The target is a PqqD family protein from Bacillus.

Target sequence: MTKYIRNPFVNSRVINNKFYISNHKQGYELNEVSKEIWVLLKNPTSINDITHYIIEEFDGDKDEISKDIEDFIIQLHSKELVDKV

Starting antibody Fv, with each chain numbered sequentially: VH: QVQLQQSGPGLVKPSQTLSLTCGISGDSLTSGSYRWNWLRQSPSRGLEWLGRTNGGSEGENDYAVSMKSRITINPDTSRNQFSLQLNSVTPEDTAVYYCARRGRIGNSPFRNLFDVWGRGTLVTVSS VL: QSVLTQPPSASGTPGQRVTISCSGSSSNIDVANVNWYQQVPGKPPKLLIYYNNERQSGVSDRFSGSKSGTSASLAISGLQSEDEADYYCEAYDLSLPGRVFGGGTKLTVL

Predicted starting complex, target first:
């Protein structure tokens, strides 16, 4: 099963109580759920495992959460913020 | 405000099925925001999460991997309760069984926490 | 054998500060939030600390939580006789997957 991990050159910072990640080109603000996903990606983690965690930890619709997580991870990968392992 | 009332027999013979029921007052099983859980506690194993239901008629249950082959949690919307069935019990299943709600508490963010617990039911598995 | 490891006992005298450790792994505490429960004998567990360091409503500010790496800690300052109870840590484990608890720490107030 495909796993993803943070790109080691992406930094994180809290500014005005908002969580950001950045590479050499751009910064991206993460909301509370996206921040939790970013923390999970400290270790190689599959989309399925991320989804199961978020569904159990957060209130919300399972199908919407699953789609949003998949889309988010694909975006992170396309921006080279995470690597496939 | 919200209370969980447990019921069921306290003594079960080996190889039989353990059955417990948790009634809900002050809230609805089908409110949509809560997970309704069973846990147990024994001196040798401590606290163990067993599984949970979302409470709907097509509710998506989740069970601890170690329990999947023997456990069923059934919501009953007409009675506003949910049950635990644990098949093929052995003396190692002797424990205090708890039902508990996981959901958003007070002014907390959208996170789920164990916020309401039943009083517990001691179930002894013995010949 | 609990997935999270706690000392089986801890003790202190009134007014002292005591800490209770909870040791986990890269699949749980390192990446997931830690919750703490107080259990008075004969009663169910009661949520004390959530999200590593947030106090539940009605919980004294004498209780605090923290985590670093794969370990978490519950601290109780100004120890009082009513703090005598069992204390459990809990986190989600991504490898099982599922919720895991520590084995519990019996706190005695001398």
């Amino acid at each position: 099963m495909t796993k993803y991990i943070r790109n080691p050159f992406v930094n994180s910072r809290v500014i005005n109580n908002k969580f950001y990640i950045s590479n050499h080109k751009q910064g991206y603000e993460l909301n509370e759920v996206s921040k939790e996903i970013w923390v999970l990606l400290k270790n190689p983690t599959s989309i399925n495992d991320i989804t199961h965690y978020i569904i159990e930890e957060f209130d919300g619709d399972k199908d919407e959460i699953s789609k949003d997580i998949e889309d988010f991870i694909i975006q992170l990968h396309s921006k080279e913020l995470v690597d496939k392992v | 405000q919200v209370q969980l009332q447990q019921s069921g027999p306290g003594l079960v013979k080996p190889s039989q099925t353990l059955s417990l029921t948790c009634g809900i007052s002050g809230d609805s099983l089908t409110s949509g925001s809560y997970r309704w859980n069973w846990l147990r506690q024994s001196p040798s194993r401590g606290l163990e999460w067993l599984g949970r239901t979302n409470g709907g008629s097509e509710g998506e249950n989740d069970y601890a991997v170690s329990m999947k082959s023997r456990i069923t949690i059934n919501p009953d919307t007409s009675r506003n309760q949910f049950s635990l069935q644990l098949n093929s019990v052995t003396p190692e299943d002797t424990a205090v069984y708890y039902c508990a709600r996981r959901g958003r508490i007070g002014n907390s963010p959208f996170r789920n926490l164990f916020d309401v617990w039943g009083r517990g039911t001691l179930v002894t598995v013995s010949s | 054998q609990s997935v999270l490891t706690q000392p089986p006992s801890a003790s202190g005298t009134p007014g002292q500060r005591v800490t209770i450790s909870c040791s986990g792994s890269s699949s749980n505490i390192d990446v997931a939030n830690v919750n703490w429960y107080q259990q008075v004998p004969g009663k169910p567990p009661k949520l004390l600390i959530y999200y590593n360091n947030e106090r539940q409503s009605g919980v004294s500010d004498r209780f605090s939580g923290s985590k670093s790496g794969t370990s978490a800690s519950l601290a109780i300052s100004g120890l009082q006789s009513e703090d005598e109870a069992d204390y459990y840590c809990e986190a989600y484990d991504l490898s099982l997957p599922g919720r895991v608890f520590g084995g519990g720490t019996k706190l005695t107030v001398l």

Every verdict on binding here comes from a predicted interface, so structures and outcomes alike are computed, not measured.

The first candidate, VH E58F + VH G106F + VL A32G + VL E54D, is predicted to bind far worse than the starting design, which serves as the reference. Only VL A32 has a steady contact beforehand, against target Y53. Glycine gives up that methyl group and the phenylalanines may disturb their loops, but without a reliable pose the cause stays open.

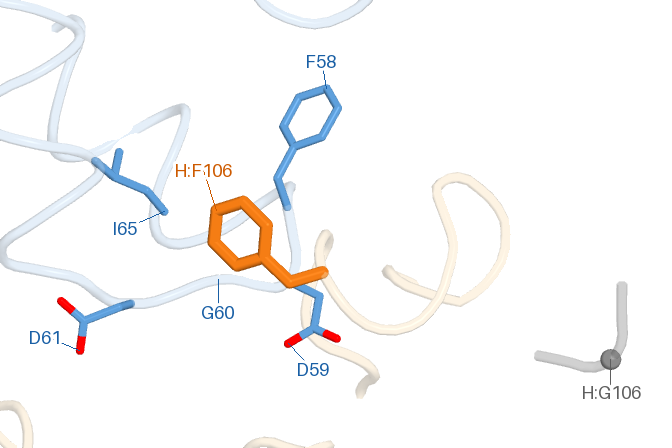
VH G106F laid onto the reference pose, with the old residue in gray, the new one in orange, and target F58, D59, G60, D61 and I65 in blue. The close-ups each come from a single predicted structure, whose polar contacts are dashed; some don't hold up in repeat predictions, and the text doesn't count them.

VH S33R + VH E60V + VH R102K gives a predicted loss. Valine drops the salt bridge from VH E60 to target K62. VH R102 pairs with target E57 and hydrogen-bonds to the E56 backbone, whereas lysine only grazes E56, which suggests that charge alone does not replace arginine's branched set of hydrogen-bond donors.

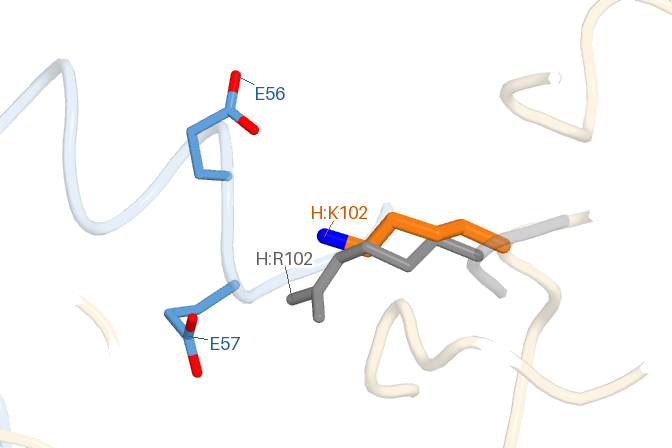
VH R102K with target E56 and E57.

VH S33R + VH R52N + VL V31Y is expected to be a much weaker binder, and cannot be placed with confidence. In the reference, VH R52 pairs with target E56, and VL V31 rests on target V39 and L40. Asparagine lacks the charge for the first role, and tyrosine may be too large for the second.

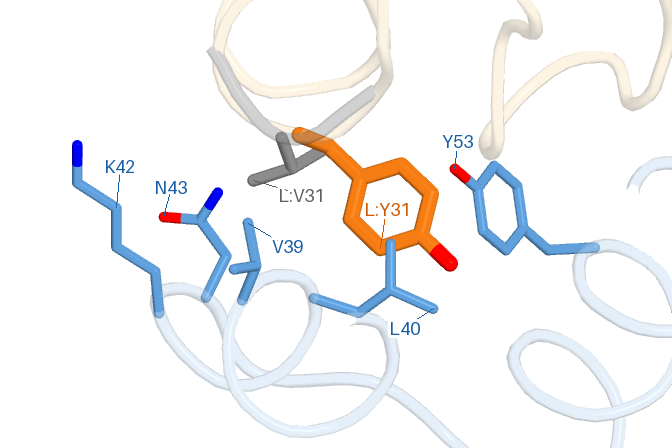
VL V31Y overlaid on the reference pose, with target V39, L40 and K42.

With VH R111Y + VL D30H + VL A32W, the predicted loss is large. No dependable pose emerges, but the replacements remove the charges linking VH R111 to target E32 and E36, and VL D30 to target K42. Tryptophan may also crowd target Y53.

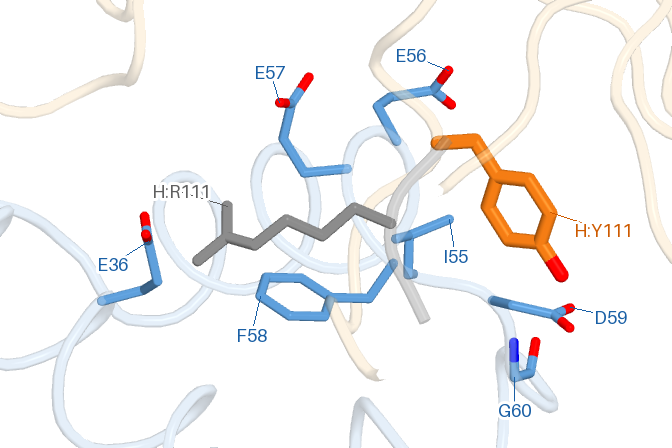
VH R111Y overlaid on the reference pose, with target E36, E57, F58 and D59.

VH R52F + VH E60R + VL D30L is predicted to weaken binding sharply. The original side chains form salt bridges with target E56, K62 and K42, respectively. Now phenylalanine hardly reaches E56, arginine sets a like charge beside K62, and leucine lies against K42 without pairing with it. Poorer charge matching is the likely cost.

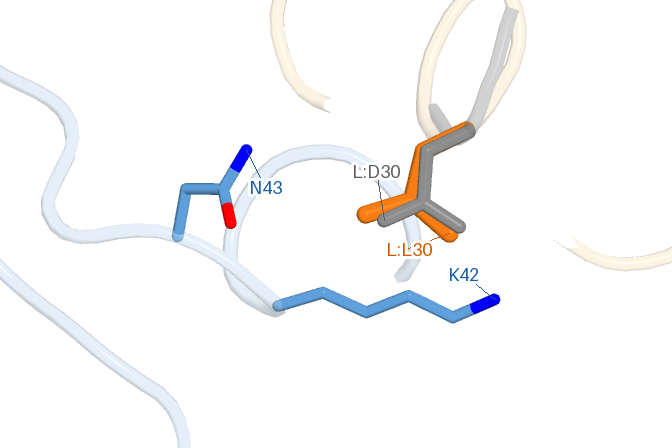
VL D30L with target K42 and N43.

The candidate VH S33A + VH R52K + VH F110L + VL R99Y is expected to hurt badly, and its pose is uncertain. VL R99 normally pairs with target E57, a salt bridge tyrosine cannot make. VH F110 holds target D59 through its backbone, which leucine could in principle still do.

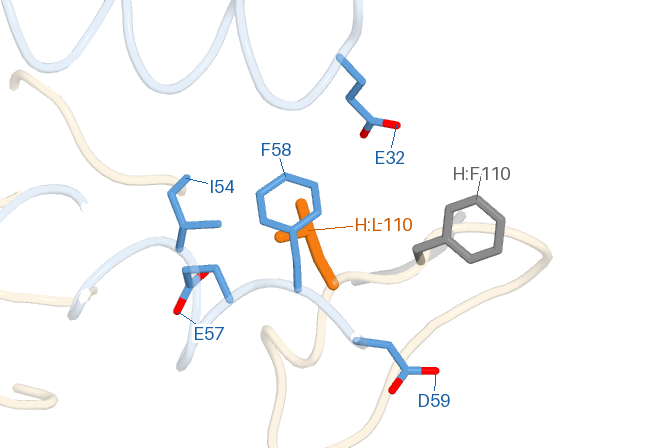
VH F110L overlaid on the reference pose, with target E32, F58 and D59.

For VH R52K + VH R111N + VL N33I + VL L94Y, the prediction is much weaker binding. The antibody adopts a different pose: VH K52 pairs with target D59 instead of E56, and VL Y94 meets target Y53 and E57 instead of L40. VL I33 lies against target E32, E36 and F58, formerly held by VH R111. These contacts apparently do not repay the lost salt bridges.

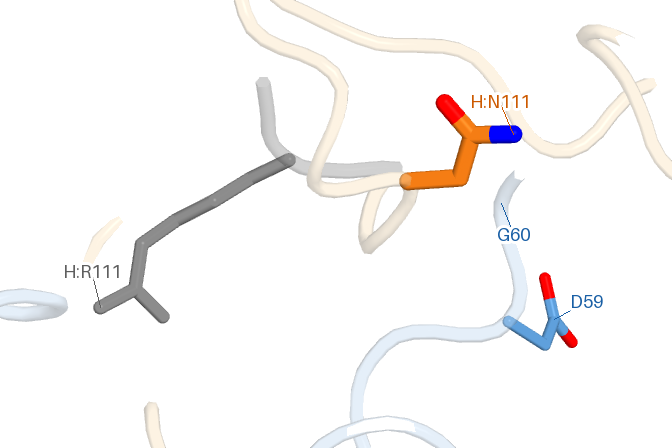
VH R111N with target D59 and G60, the old binder laid onto the new pose.

VH G59P + VH P109R + VH F110R + VL P97H is predicted to bind better and becomes the reference. Roles shift along CDR-H3. VH R109 takes over the backbone hydrogen bond to target D59, VH R110 forms salt bridges with target E32, E36 and E57 while leaning on F58, and VH R111 now pairs with target D59. Extra positive charge plausibly suits this acidic patch. However, VL H97 also adds a hydrogen bond to target D49 while staying against H52, so no single replacement can take the credit. VH P59 makes no lasting contact.

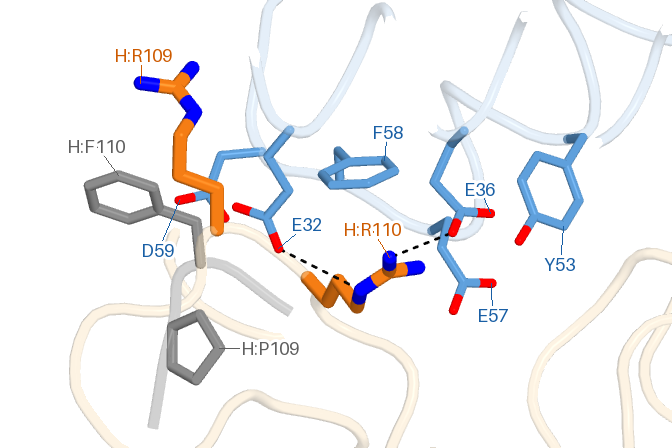
VH F110R + VH P109R with target E32, E36, E57, F58 and D59, the old binder laid onto the new pose.

Against this reference, VL S26G + VL V31S + VL L94G brings a large predicted loss and no trustworthy pose. VL V31 and VL L94 both cover target L40. Serine and glycine probably leave that hydrophobic spot exposed, and the glycines may loosen the loops.

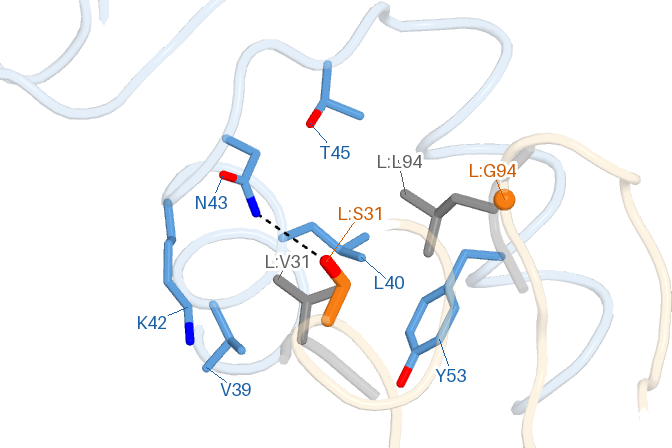
VL V31S + VL L94G with target V39, L40 and Y53.

VH R109T + VH R111F + VL Y92R is predicted to bind far worse. VH T109 trades the backbone bond to target D59 for a hydrogen bond to E32, and VH F111 loses the salt bridge to target D59. VL R92 gains one with target E57 but gives up the hydrogen bond to H52. A looser hold on target D59 may outweigh the additions.

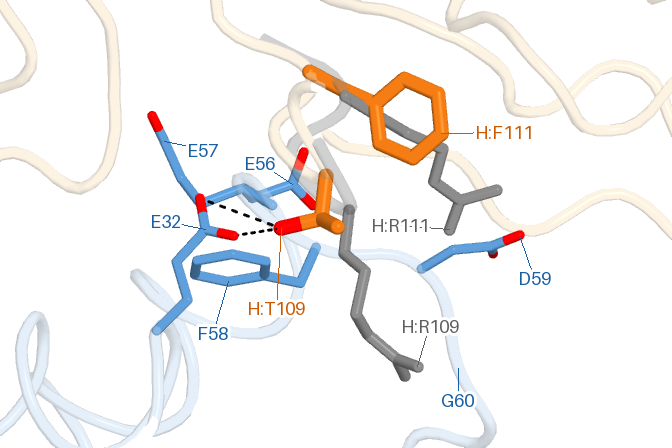
VH R111F + VH R109T with target E32, E57, F58 and D59.

VH R111G + VH N112S + VL Y92L + VL L94F is expected to weaken binding greatly. In the reference, VH R111 and VH N112 grip the target stretch from E57 to D59, while VL Y92 lies on target Y53 and E56. Shorter side chains could undo much of this, though the new placement is too uncertain to tell.

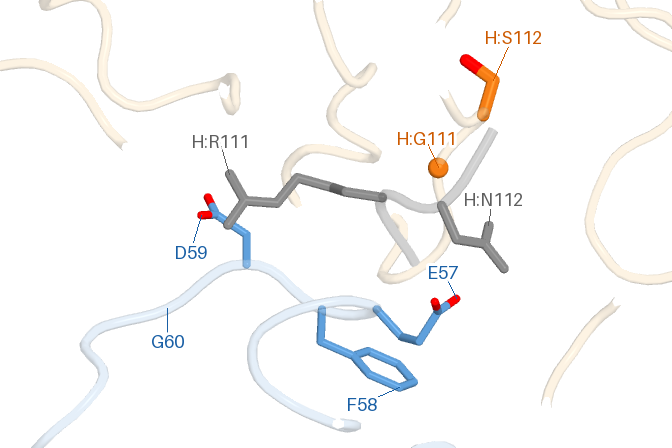
VH R111G + VH N112S with target E57 through G60.

The outcome for VH R110F + VH R111K + VL S26D is a predicted loss. VH K111 keeps the salt bridge to target D59, and VL D26 makes a backbone hydrogen bond to target N43. VH F110 still touches target E32, E36 and F58 but forms no salt bridges, suggesting that bulk alone is not enough there.

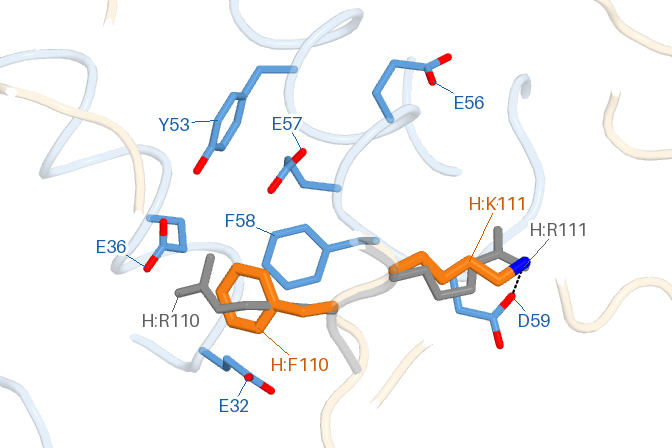
VH R110F + VH R111K with target E32, E36, E57, F58 and D59.

VH E58S + VL A32V + VL Q56P is expected to be a stronger binder and is carried forward as the reference. VL A32 only brushes target Y53 by this stage, and valine's extra methyl groups settle against the ring. VL L94 now reaches Y53 too, and VL V31 reaches target K42. Tighter packing is a reasonable explanation, although the other replacements, neither in steady contact, could act indirectly.

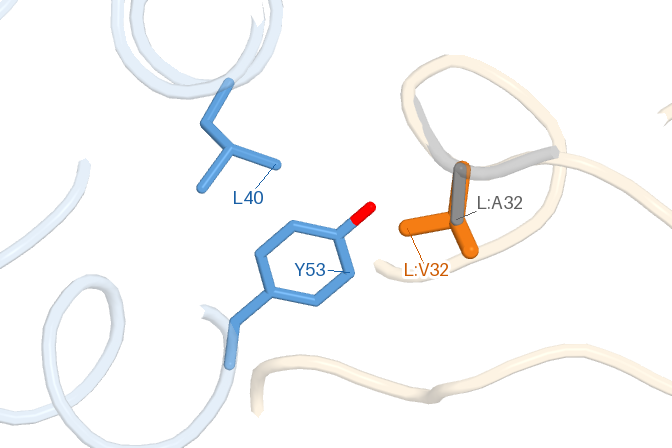
VL A32V with target L40 and Y53.

With VH S33L + VH R110S + VL V31L + VL Y92E, binding is predicted to be far weaker, and the complex has no convincing pose. Serine cannot reproduce the salt bridges of VH R110. Glutamate at VL 92 swaps a ring for a negative charge near target E56, which may repel it.

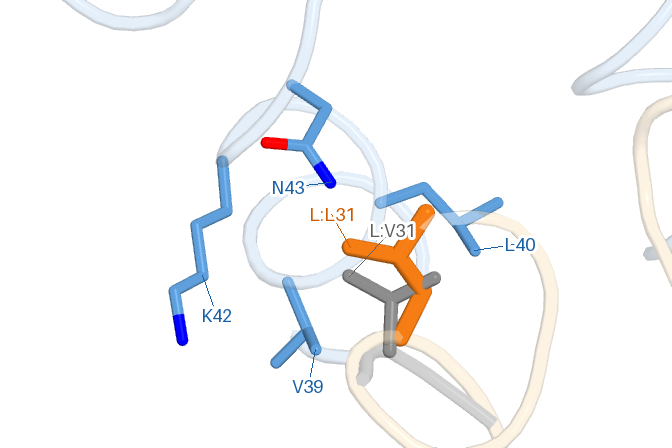
VL V31L with target V39, L40, K42 and N43.

VH R102N + VL V31F + VL V32M + VL L94Y produces a large predicted loss. Asparagine removes the charge paired with target E56, and the larger VL side chains may overfill the space around target L40 and Y53. No reliable pose is available to confirm this.

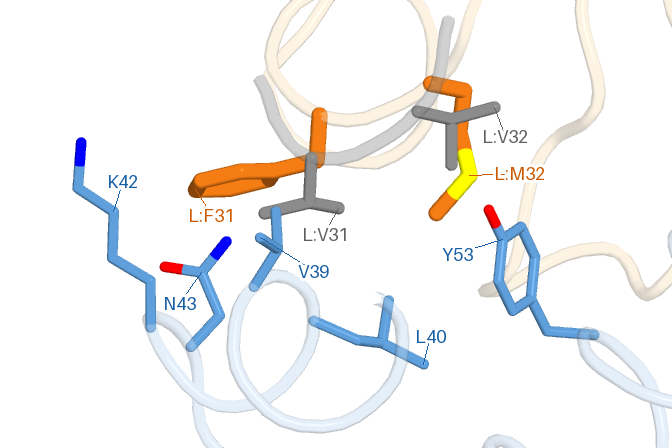
VL V31F + VL V32M with target V39, L40, K42 and Y53.

VH R110G + VL V32A + VL H97P is expected to hurt. Glycine loses the salt bridges to target E32, E36 and E57. VH R111 picks up the first two, but sheds its backbone bond to target E57 and its packing against D59. VL P97 lacks the hydrogen bond to target D49, while VL A32 still meets target Y53.

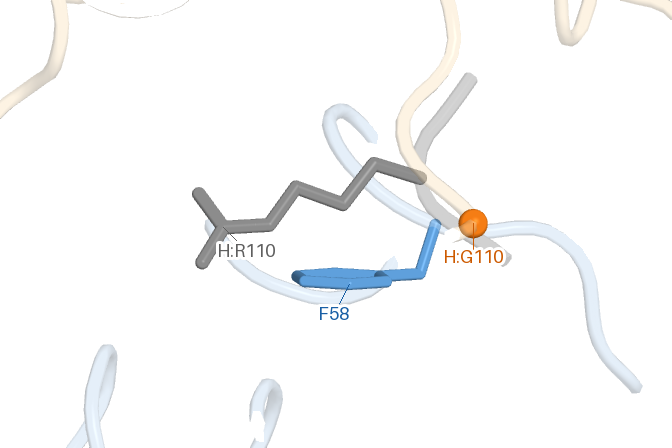
VH R110G with target F58, the old binder laid onto the new pose.

The best design carries VH E58S + VH G59P + VH P109R + VH F110R + VL A32V + VL Q56P + VL P97H. It has a confidently modelled interface and is predicted to bind far better than the start.

Final sequence: VH: QVQLQQSGPGLVKPSQTLSLTCGISGDSLTSGSYRWNWLRQSPSRGLEWLGRTNGGSSPENDYAVSMKSRITINPDTSRNQFSLQLNSVTPEDTAVYYCARRGRIGNSRRRNLFDVWGRGTLVTVSS VL: QSVLTQPPSASGTPGQRVTISCSGSSSNIDVVNVNWYQQVPGKPPKLLIYYNNERPSGVSDRFSGSKSGTSASLAISGLQSEDEADYYCEAYDLSLHGRVFGGGTKLTVL

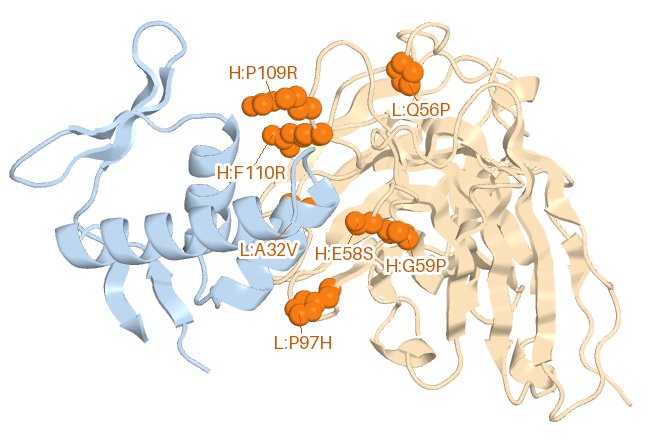
The final complex, with the target pale blue, the binder pale orange, and side chains that differ from the start as orange spheres.

The predictions favor positive charge facing the target's acidic surface: arginine at VH 110 for E32, E36 and E57, at VH 104 and 111 for D59, at VH 52 and 102 for E56, and at VL 99 for E57. Backbone hydrogen bonds from VH 109 and 111 secure CDR-H3 along target E57 to D59. Acidic side chains remain at VL 30 and VH 60, opposite target K42 and K62.

Around target V39, L40 and Y53, they favor moderate hydrophobic side chains, namely valine at VL 31 and 32 and leucine at VL 94, alongside tyrosine at VL 92. Histidine at VL 97 suits target D49 and H52. Because replacements always come in groups, these preferences are inferences. On that footing, the predictions argue against stripping the salt-bridging arginines, placing like charges together, and either hollowing out the VL hydrophobic patch or loading it with larger aromatics.